Minibinder variants against dihydrofolate reductase

Target, dihydrofolate reductase: MIIMIYACDENNAIGKDGDLPWRQSTDLQHFKSITSGGTIVMGRKTWESLPGKLPNRRHVVLTRGVRTDVETATFDEILEMAKSQDLFVIGGGEIYELFLPHTDIIHRTIIHCVVEQPDTFAPEIDDSKFTLDEEKFVDKSPRDQYDMTFQKLLIRHSL

Starting binder: MEELLEEFKKLYKEEKRYGVQSYKFASAIKEFESIYEKNKDKKDKKLEKAYEYVEKRKEERLELL

Co-folded model of the target and the binder:
């Protein structure tokens, strides 16, 4: 399956100036909990934003080019891999847009803020194609700036 | 070099306190690693200690992710 995971503000913003526009330790733990032991799929910019390889996860960068620092795959190779394992698409914005038509599950966190002058957004989710399966409001901890809501969206099968 | 290490320490303190995943922190690590690779043959004790410090903080951050 293809599983998408991201956090956005109340206006669907996911980034500003090449960084996350918030400090949400609780959401980072949520991300770790969902993706640990799995395969994470990302674009070049997201790979380059990481301090290194994340523990206990297979990293795959979507590219047609050659890299020596990380495993790479083409779009078609990733779709083939998804037939036999769960793949977690972790960004960025262009990568979310590319995989949305093939996505079975969306883990979306709503960070309860409004980012000033965001430059990167999550894809628009068509409510006719996805249904909200689970939702949980979470109060901010001392290591969070904002309250948040965890959502799980599932692909709707056409009738 | 000392200036770069002090900037890294500042970024790490913010990352640790707030759990921020920051492009600035990742970039600082990569810049330090590049400087180390270019100069490791000089066997500079200050460089070696700074590299060990940076790599240990990198590992600590990665365990949170």
């Amino acid at each position: 399956m293809i599983i998408m995971i991201y956090a956005c503000d109340e206006n669907n913003a996911i980034g500003k100036d090449g960084d996350l526009p918030w400090r949400q330790s609780t959401d980072l733990q949520h991300f770790k909990s969902i993706t640990s032991g799995g395969t994470i799929v990302m674009g070049r910019k997201t790979w380059e934003s990481l301090p290194g390889k994340l523990p206990n996860r297979r990293h795959v960068v979507l590219t047609r080019g050659v890299r020596t620092d990380v495993e790479t795959a083409t779009f078609d190779e990733i779709l083939e891999m998804a037939k036999s394992q769960d793949l977690f698409v972790i960004g960025g914005g262009e990568i979310y847009e590319l995989f949305l038509p093939h996505t079975d599950i969306i883990h979306r966190t709503i960070i309860h803020c409004v980012v000033e002058q965001p430059d990167t957004f999550a894809p628009e989710i068509d409510d006719s194609k996805f249904t909200l399966d689970e939702e949980k409001f979470v109060d901010k901890s001392p290591r969070d700036q904002y309250d948040m809501t965890f959502q799980k969206l599932l692909i709707r099968h056409s009738l | 070099m000392e200036e770069l290490l002090e900037e890294f320490k500042k970024l790490y303190k913010e990352e640790k306190r707030y759990g921020v995943q920051s492009y600035k922190f990742a970039s600082a690590i990569k810049e330090f690693e590049s400087i180390y690779e270019k100069n490791k043959d000089k066997k500079d004790k200050k460089l070696e200690k700074a590299y060990e410090y940076v790599e240990k903080r990198k590992e600590e951050r990665l365990e949170l992710l």

All structures and changes in binding described here are computational predictions, not measurements.

1. K30R, L62A and L65R together underperformed the starting binder, the first template, in silico. Binder Lys30 had hydrogen-bonded to the backbone of target Glu48 and Leu50. Binder Leu62 had packed on target Gly52 and Pro55, and binder Leu65 on target Leu28, Pro51 and Leu54. The variant had no reliable pose. Shrinking one leucine and putting a charge in place of the other probably weakened this hydrophobic contact, though no substitution was isolated.

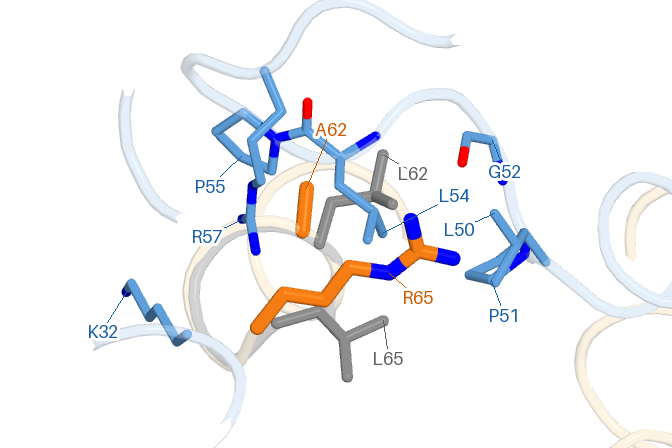
L65R and L62A laid onto the template's pose near target Pro51, Leu54 and Pro55, with old side chains gray, new ones orange and target residues blue. In every panel, a dashed line is a polar contact in that particular model; the text counts only contacts that most of the models share.

2. The variant with R17E and L62Y underperformed in silico. Binder Arg17 had made a backbone hydrogen bond to target Arg143, and binder Leu62 had rested on target Gly52 and Pro55. The variant could not be placed with confidence, so either the charge reversal or the bulkier ring may have been responsible.

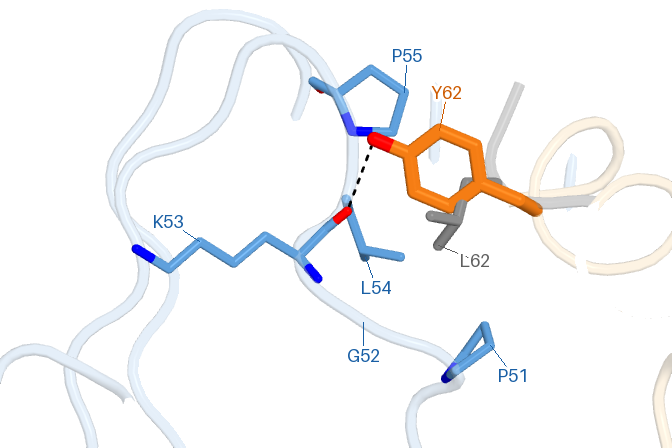
L62Y beside target Pro51, Gly52 and Pro55.

3. K58F alone underperformed the template in silico. Lys58, in the binder's third helix, had only grazed target Pro51 and Gly52. An aromatic ring can stack on proline, but no dependable pose emerged to suggest that it did here.

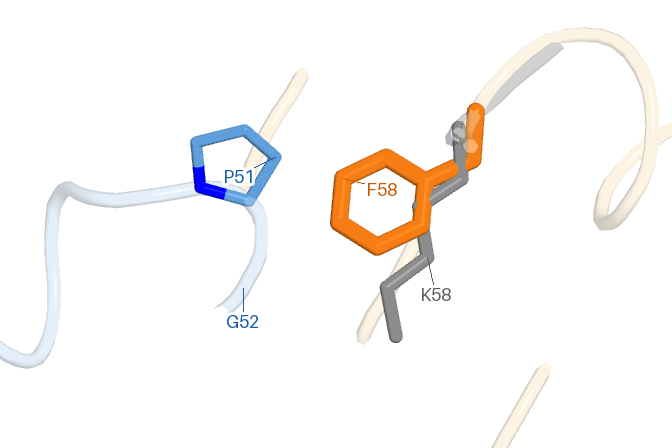
K58F laid onto the template's pose, with target Pro51 and Gly52.

4. Combining R17N, A26K and L62V gave a variant that underperformed in silico. Its binding mode was uncertain. In the template, binder Ala26 lay against target Pro51, where a long, charged lysine might fit poorly. Valine also has less reach than leucine toward target Gly52 and Pro55, but the three effects could not be separated.

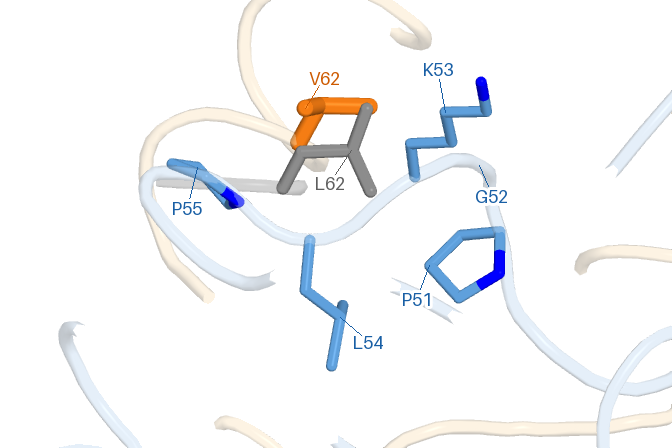
L62V with target Pro51, Gly52 and Pro55.

5. With K58M, the binder underperformed in silico. Methionine is flexible like lysine but uncharged, and as with phenylalanine, no trustworthy pose resulted. The lysine's faint contact with target Pro51 and Gly52 did not explain this sensitivity.

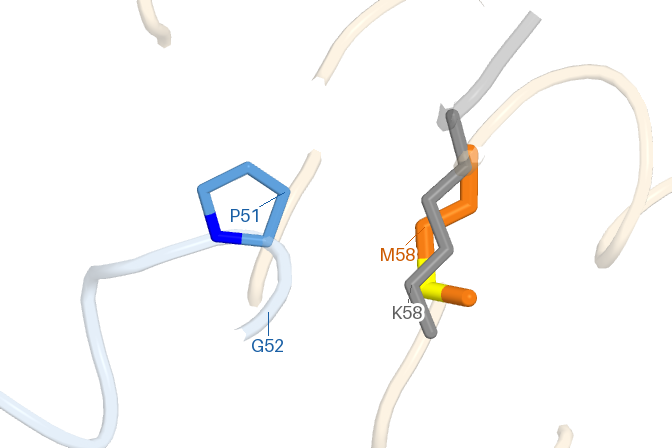
K58M next to target Pro51 and Gly52.

6. K16R roughly matched the template in silico and was not kept. Binder Lys16, in the first helix, had made a backbone hydrogen bond to target Arg143, which the new arginine only brushed. Binder Tyr23 meanwhile gained packing on target Gly18. The lost bond appeared to be dispensable or compensated.

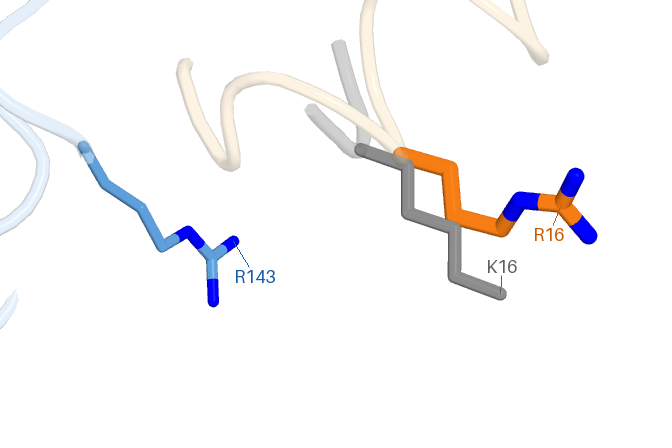
K16R near target Arg143.

7. The Q21K variant underperformed in silico. Gln21, in the binder loop between the first two helices, had lightly touched target Leu28 and Ser49. The lysine variant lacked a convincing pose, perhaps because a charge is poorly accommodated so near a hydrophobic surface.

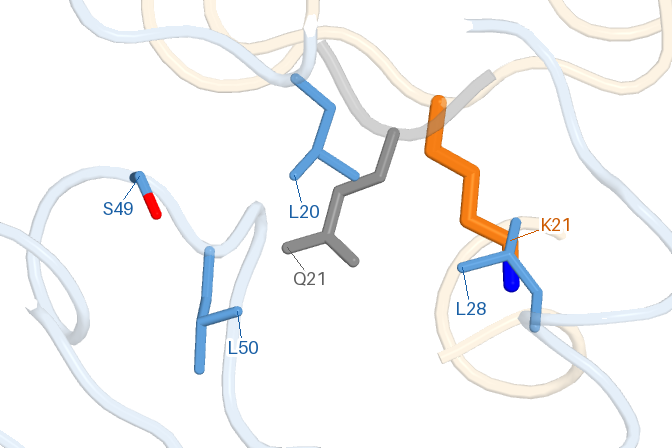
Q21K laid onto the template's pose, among target Leu20, Leu28, Ser49 and Leu50.

8. On its own, L65S underperformed in silico. The binder's terminal Leu65 had packed on target Leu28, Pro51 and Leu54 and made a backbone hydrogen bond to target Arg57. Serine keeps the backbone atoms but is too small and polar to cover that patch. No reliable pose was found, suggesting that the hydrophobic side chain helped anchor the binder.

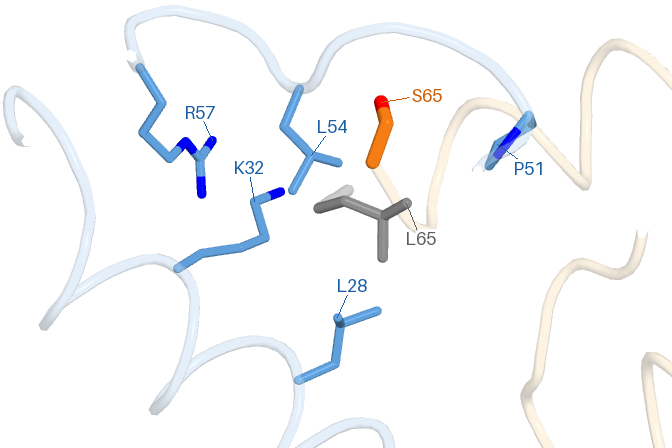
L65S with target Leu28, Pro51, Leu54 and Arg57.

9. S22R performed about level with the template in silico and was set aside. Binder Ser22, in the loop, had scarcely touched target Asp19, whereas arginine made a backbone hydrogen bond to it and packed on target Leu20. Binder Tyr23 also picked up target Glu48. However, binder Lys16 and Arg17 lost their bonds to target Arg143, and binder Tyr18 its packing on target Arg23, so gains and losses may have cancelled.

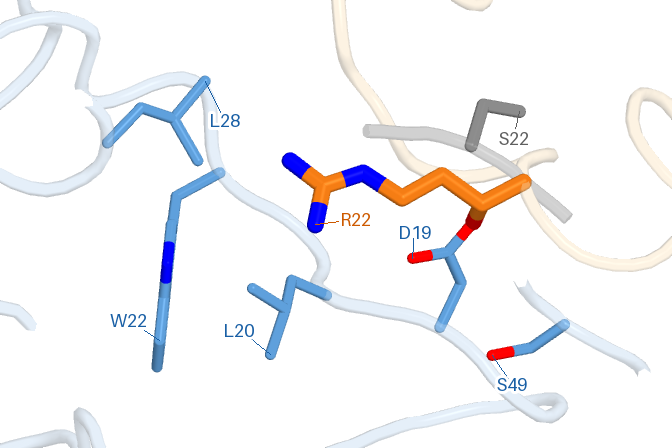
S22R beside target Asp19 and Leu20.

10. Y18H with L65M outperformed the template in silico and replaced it. Binder Tyr18 had packed on target Arg23, which histidine barely reached. Binder Met65 kept the packing on target Leu54 and the backbone bond to target Arg57, but not the leucine's packing on target Leu28 and Pro51. The bonds from binder Lys16 and Arg17 to target Arg143 also disappeared. These losses did not explain the improvement, and neither substitution was tested alone.

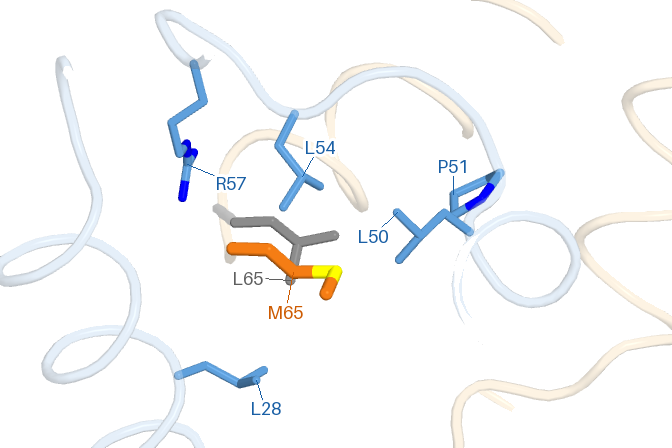
L65M with target Leu28, Pro51, Leu54 and Arg57.

11. R17Y, A26F and E63Q underperformed the new template in silico. Binder position 17 traded a marginal contact with target Arg23 for one with Arg143, and binder Gln63 retained the backbone bond to target Lys32. Binder Phe26 packed on target Pro51, where alanine had met Leu50. Binder Lys16 and Lys58 gained hydrogen bonds to target Arg143 and the Pro51 backbone, respectively, but binder Tyr23 left target Ser49 and binder Ile29 left Pro51. The large ring may have pushed its neighbors in the second helix off the target.

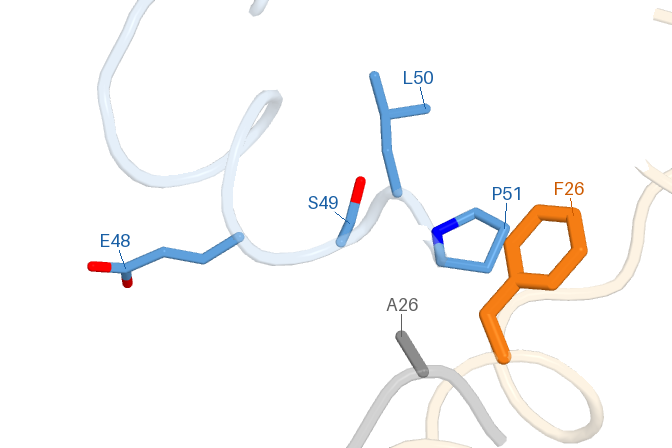
A26F near target Ser49, Leu50 and Pro51.

12. A variant carrying Y23V, K30H and I35L outperformed in silico and became the template. Binder Val23 packed on target Asp19 and Ser49, where tyrosine had met Glu48 and Ser49. Binder Lys30 had hydrogen-bonded to the backbone of target Glu48; histidine bonded to the backbone of both Glu48 and Leu50 and packed on Pro51. Its ring offers hydrogen bonding and a flat face together, which plausibly suited this loop. Binder position 35 had no steady target contact before or after, and the credit could not be divided.

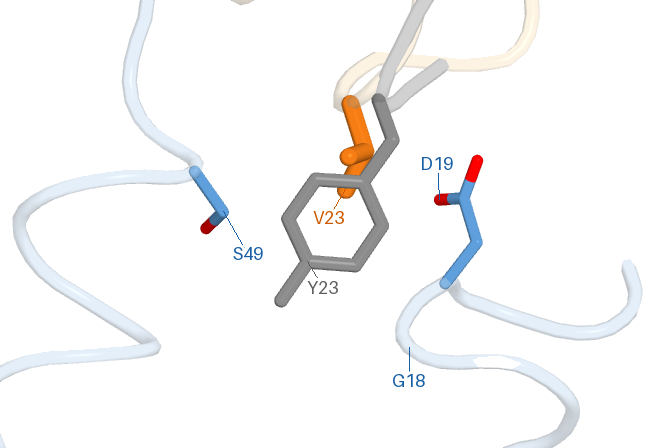
Y23V with the old binder laid onto the new pose, near target Gly18, Asp19 and Ser49.

13. K58R underperformed in silico. Binder Arg58 kept the positive charge and packed on target Pro51, which lysine had only skimmed. The added contact did not account for the result. As with phenylalanine and methionine, this position seemed to prefer lysine for reasons beyond charge alone.

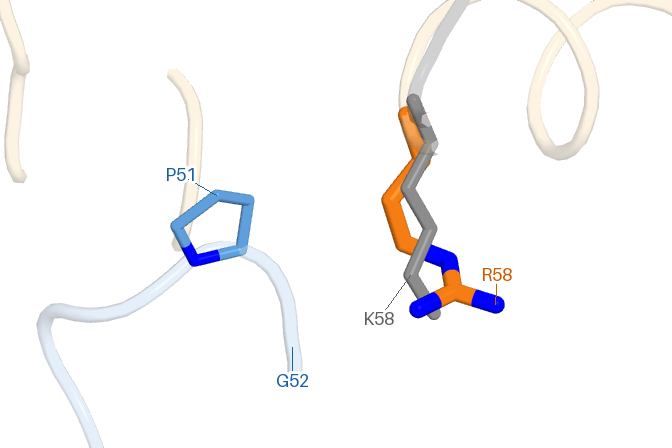
K58R beside target Pro51 and Gly52.

14. Restoring three starting residues with V23Y, H30K and M65L underperformed in silico. Binder Tyr23 packed on target Glu48 instead of Asp19 and Ser49. Binder Lys30 only grazed target Trp47, Glu48 and Leu50, losing the histidine's hydrogen bonds and packing. Binder Leu65 made the same contacts as Met65, which in this template reached target Leu28 and Pro51 as well as Leu54. The decline therefore more likely arose in the second helix.

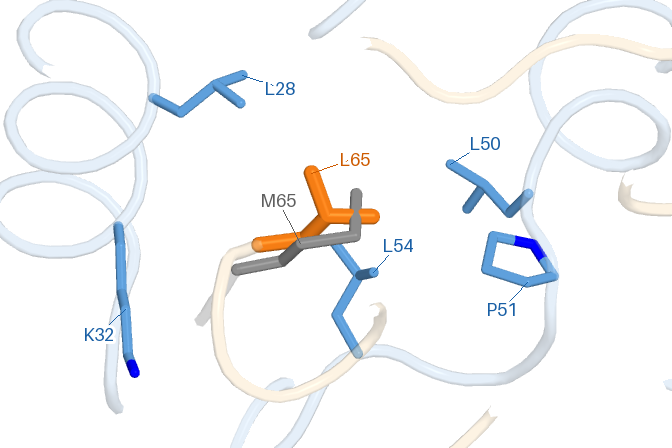
M65L with target Leu28, Pro51 and Leu54.

15. The single substitution Q21V outperformed in silico and was carried forward. Binder Gln21 had barely met target Asp19, while valine packed on target Pro51. Nearby, binder Val20 gained packing on target Ser25 and binder Lys24 a backbone hydrogen bond to target Asp19, although binder Leu62 lost contact with target Leu54. Taken with Q21K, this suggested that a compact hydrophobic residue seats the loop better than a long polar one.

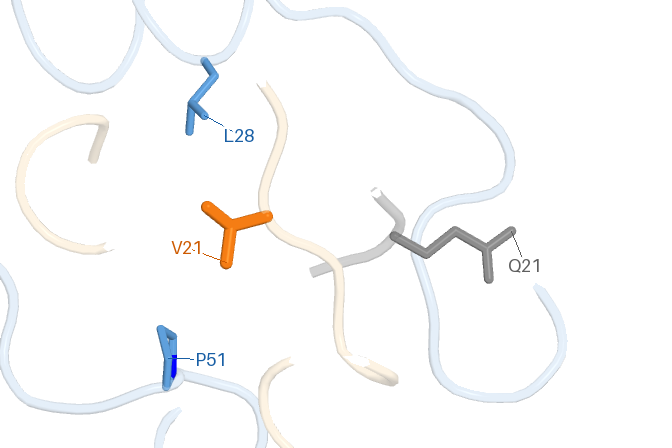
Q21V with the old binder laid onto the new pose, near target Leu28 and Pro51.

16. L64M and M65W together underperformed by a wide margin in silico. Binder position 64 remained peripheral, brushing target Leu28 and Lys32 and now also Arg143. Binder Trp65 kept target Leu28, Leu54 and the backbone bond to Arg57, but packed on Phe31 in place of Pro51. The rigid indole may have been too bulky for the site, though it was not tested separately.

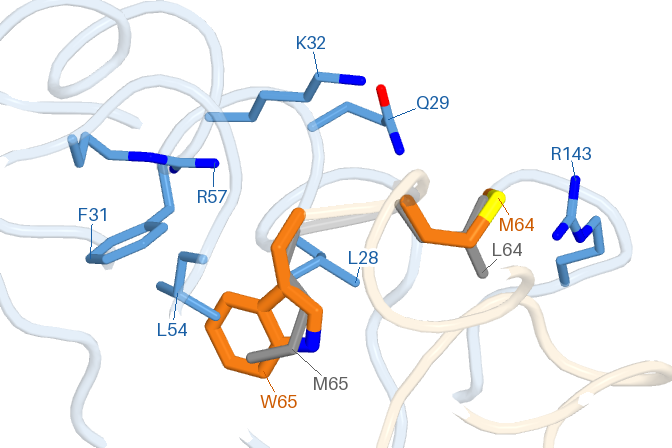
M65W and L64M with target Leu28, Phe31, Lys32, Leu54 and Arg57.

17. The variant with E14G and K24E greatly underperformed in silico. Binder Glu14 had formed a salt bridge with target Arg23, and binder Lys24 a backbone hydrogen bond to target Asp19. Neither replacement held a steady contact. Glycine cannot make the salt bridge and tends to loosen a helix, while glutamate may be repelled by Asp19, so either or both could have contributed.

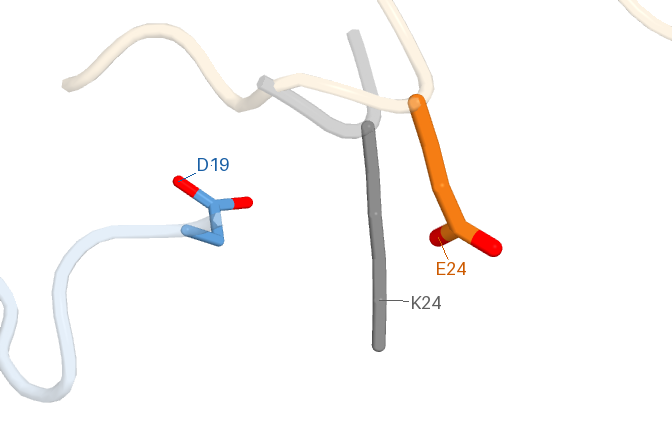
K24E near target Asp19.

18. R61M outperformed the template by a large margin in silico and was kept. Neither arginine nor methionine at this position in the binder's third helix steadily touched the target. The one contact gained was a backbone hydrogen bond from binder Arg17 to target Arg143. This hardly explained so large a change, and an indirect effect on the binder's fold or charge was possible.

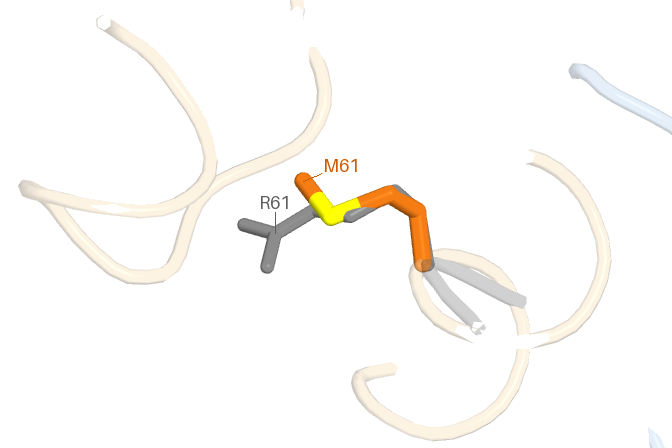
R61M, with no target residue close enough to be drawn.

This last variant was the best overall. It carried Y18H, Q21V, Y23V, K30H, I35L, R61M and L65M, far outperformed the starting binder in silico, and had a confidently predicted interface.

Final binder: MEELLEEFKKLYKEEKRHGVVSVKFASAIHEFESLYEKNKDKKDKKLEKAYEYVEKRKEEMLELM

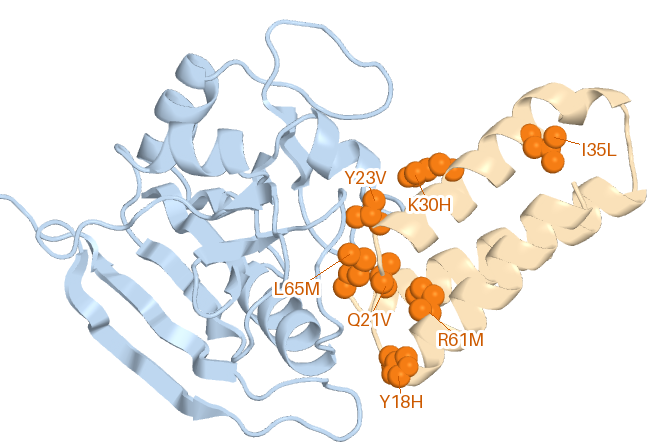
The whole final complex, with the target pale blue, the binder pale orange and side chains that differ from the start as orange spheres.

The predictions favor a binder that surrounds target Pro51 with modest, mostly hydrophobic side chains, here binder Val21, Ala26, Ile29, His30 and Leu62. Histidine at binder position 30 also bonds to the backbone of target Glu48 and Leu50, and a compact valine at 23 fits against target Asp19 and Ser49. Binder position 65 calls for methionine or leucine to cover target Leu28, Pro51 and Leu54. Backbone hydrogen bonds to target Asp19, Ser25, Lys32, Arg57 and Arg143 complete the interface, along with packing by binder His18 and Val20 on target Arg23.

In the binder, the predictions also favor keeping Lys58 and Met61, despite their little or no contact with the target, and argue against lysine at 21 and serine at 65. On weaker evidence from combined substitutions, they discourage large residues at 26, replacing Leu62, arginine or tryptophan at 65, and giving up Glu14 and Lys24, whose charges complement target Arg23 and Asp19.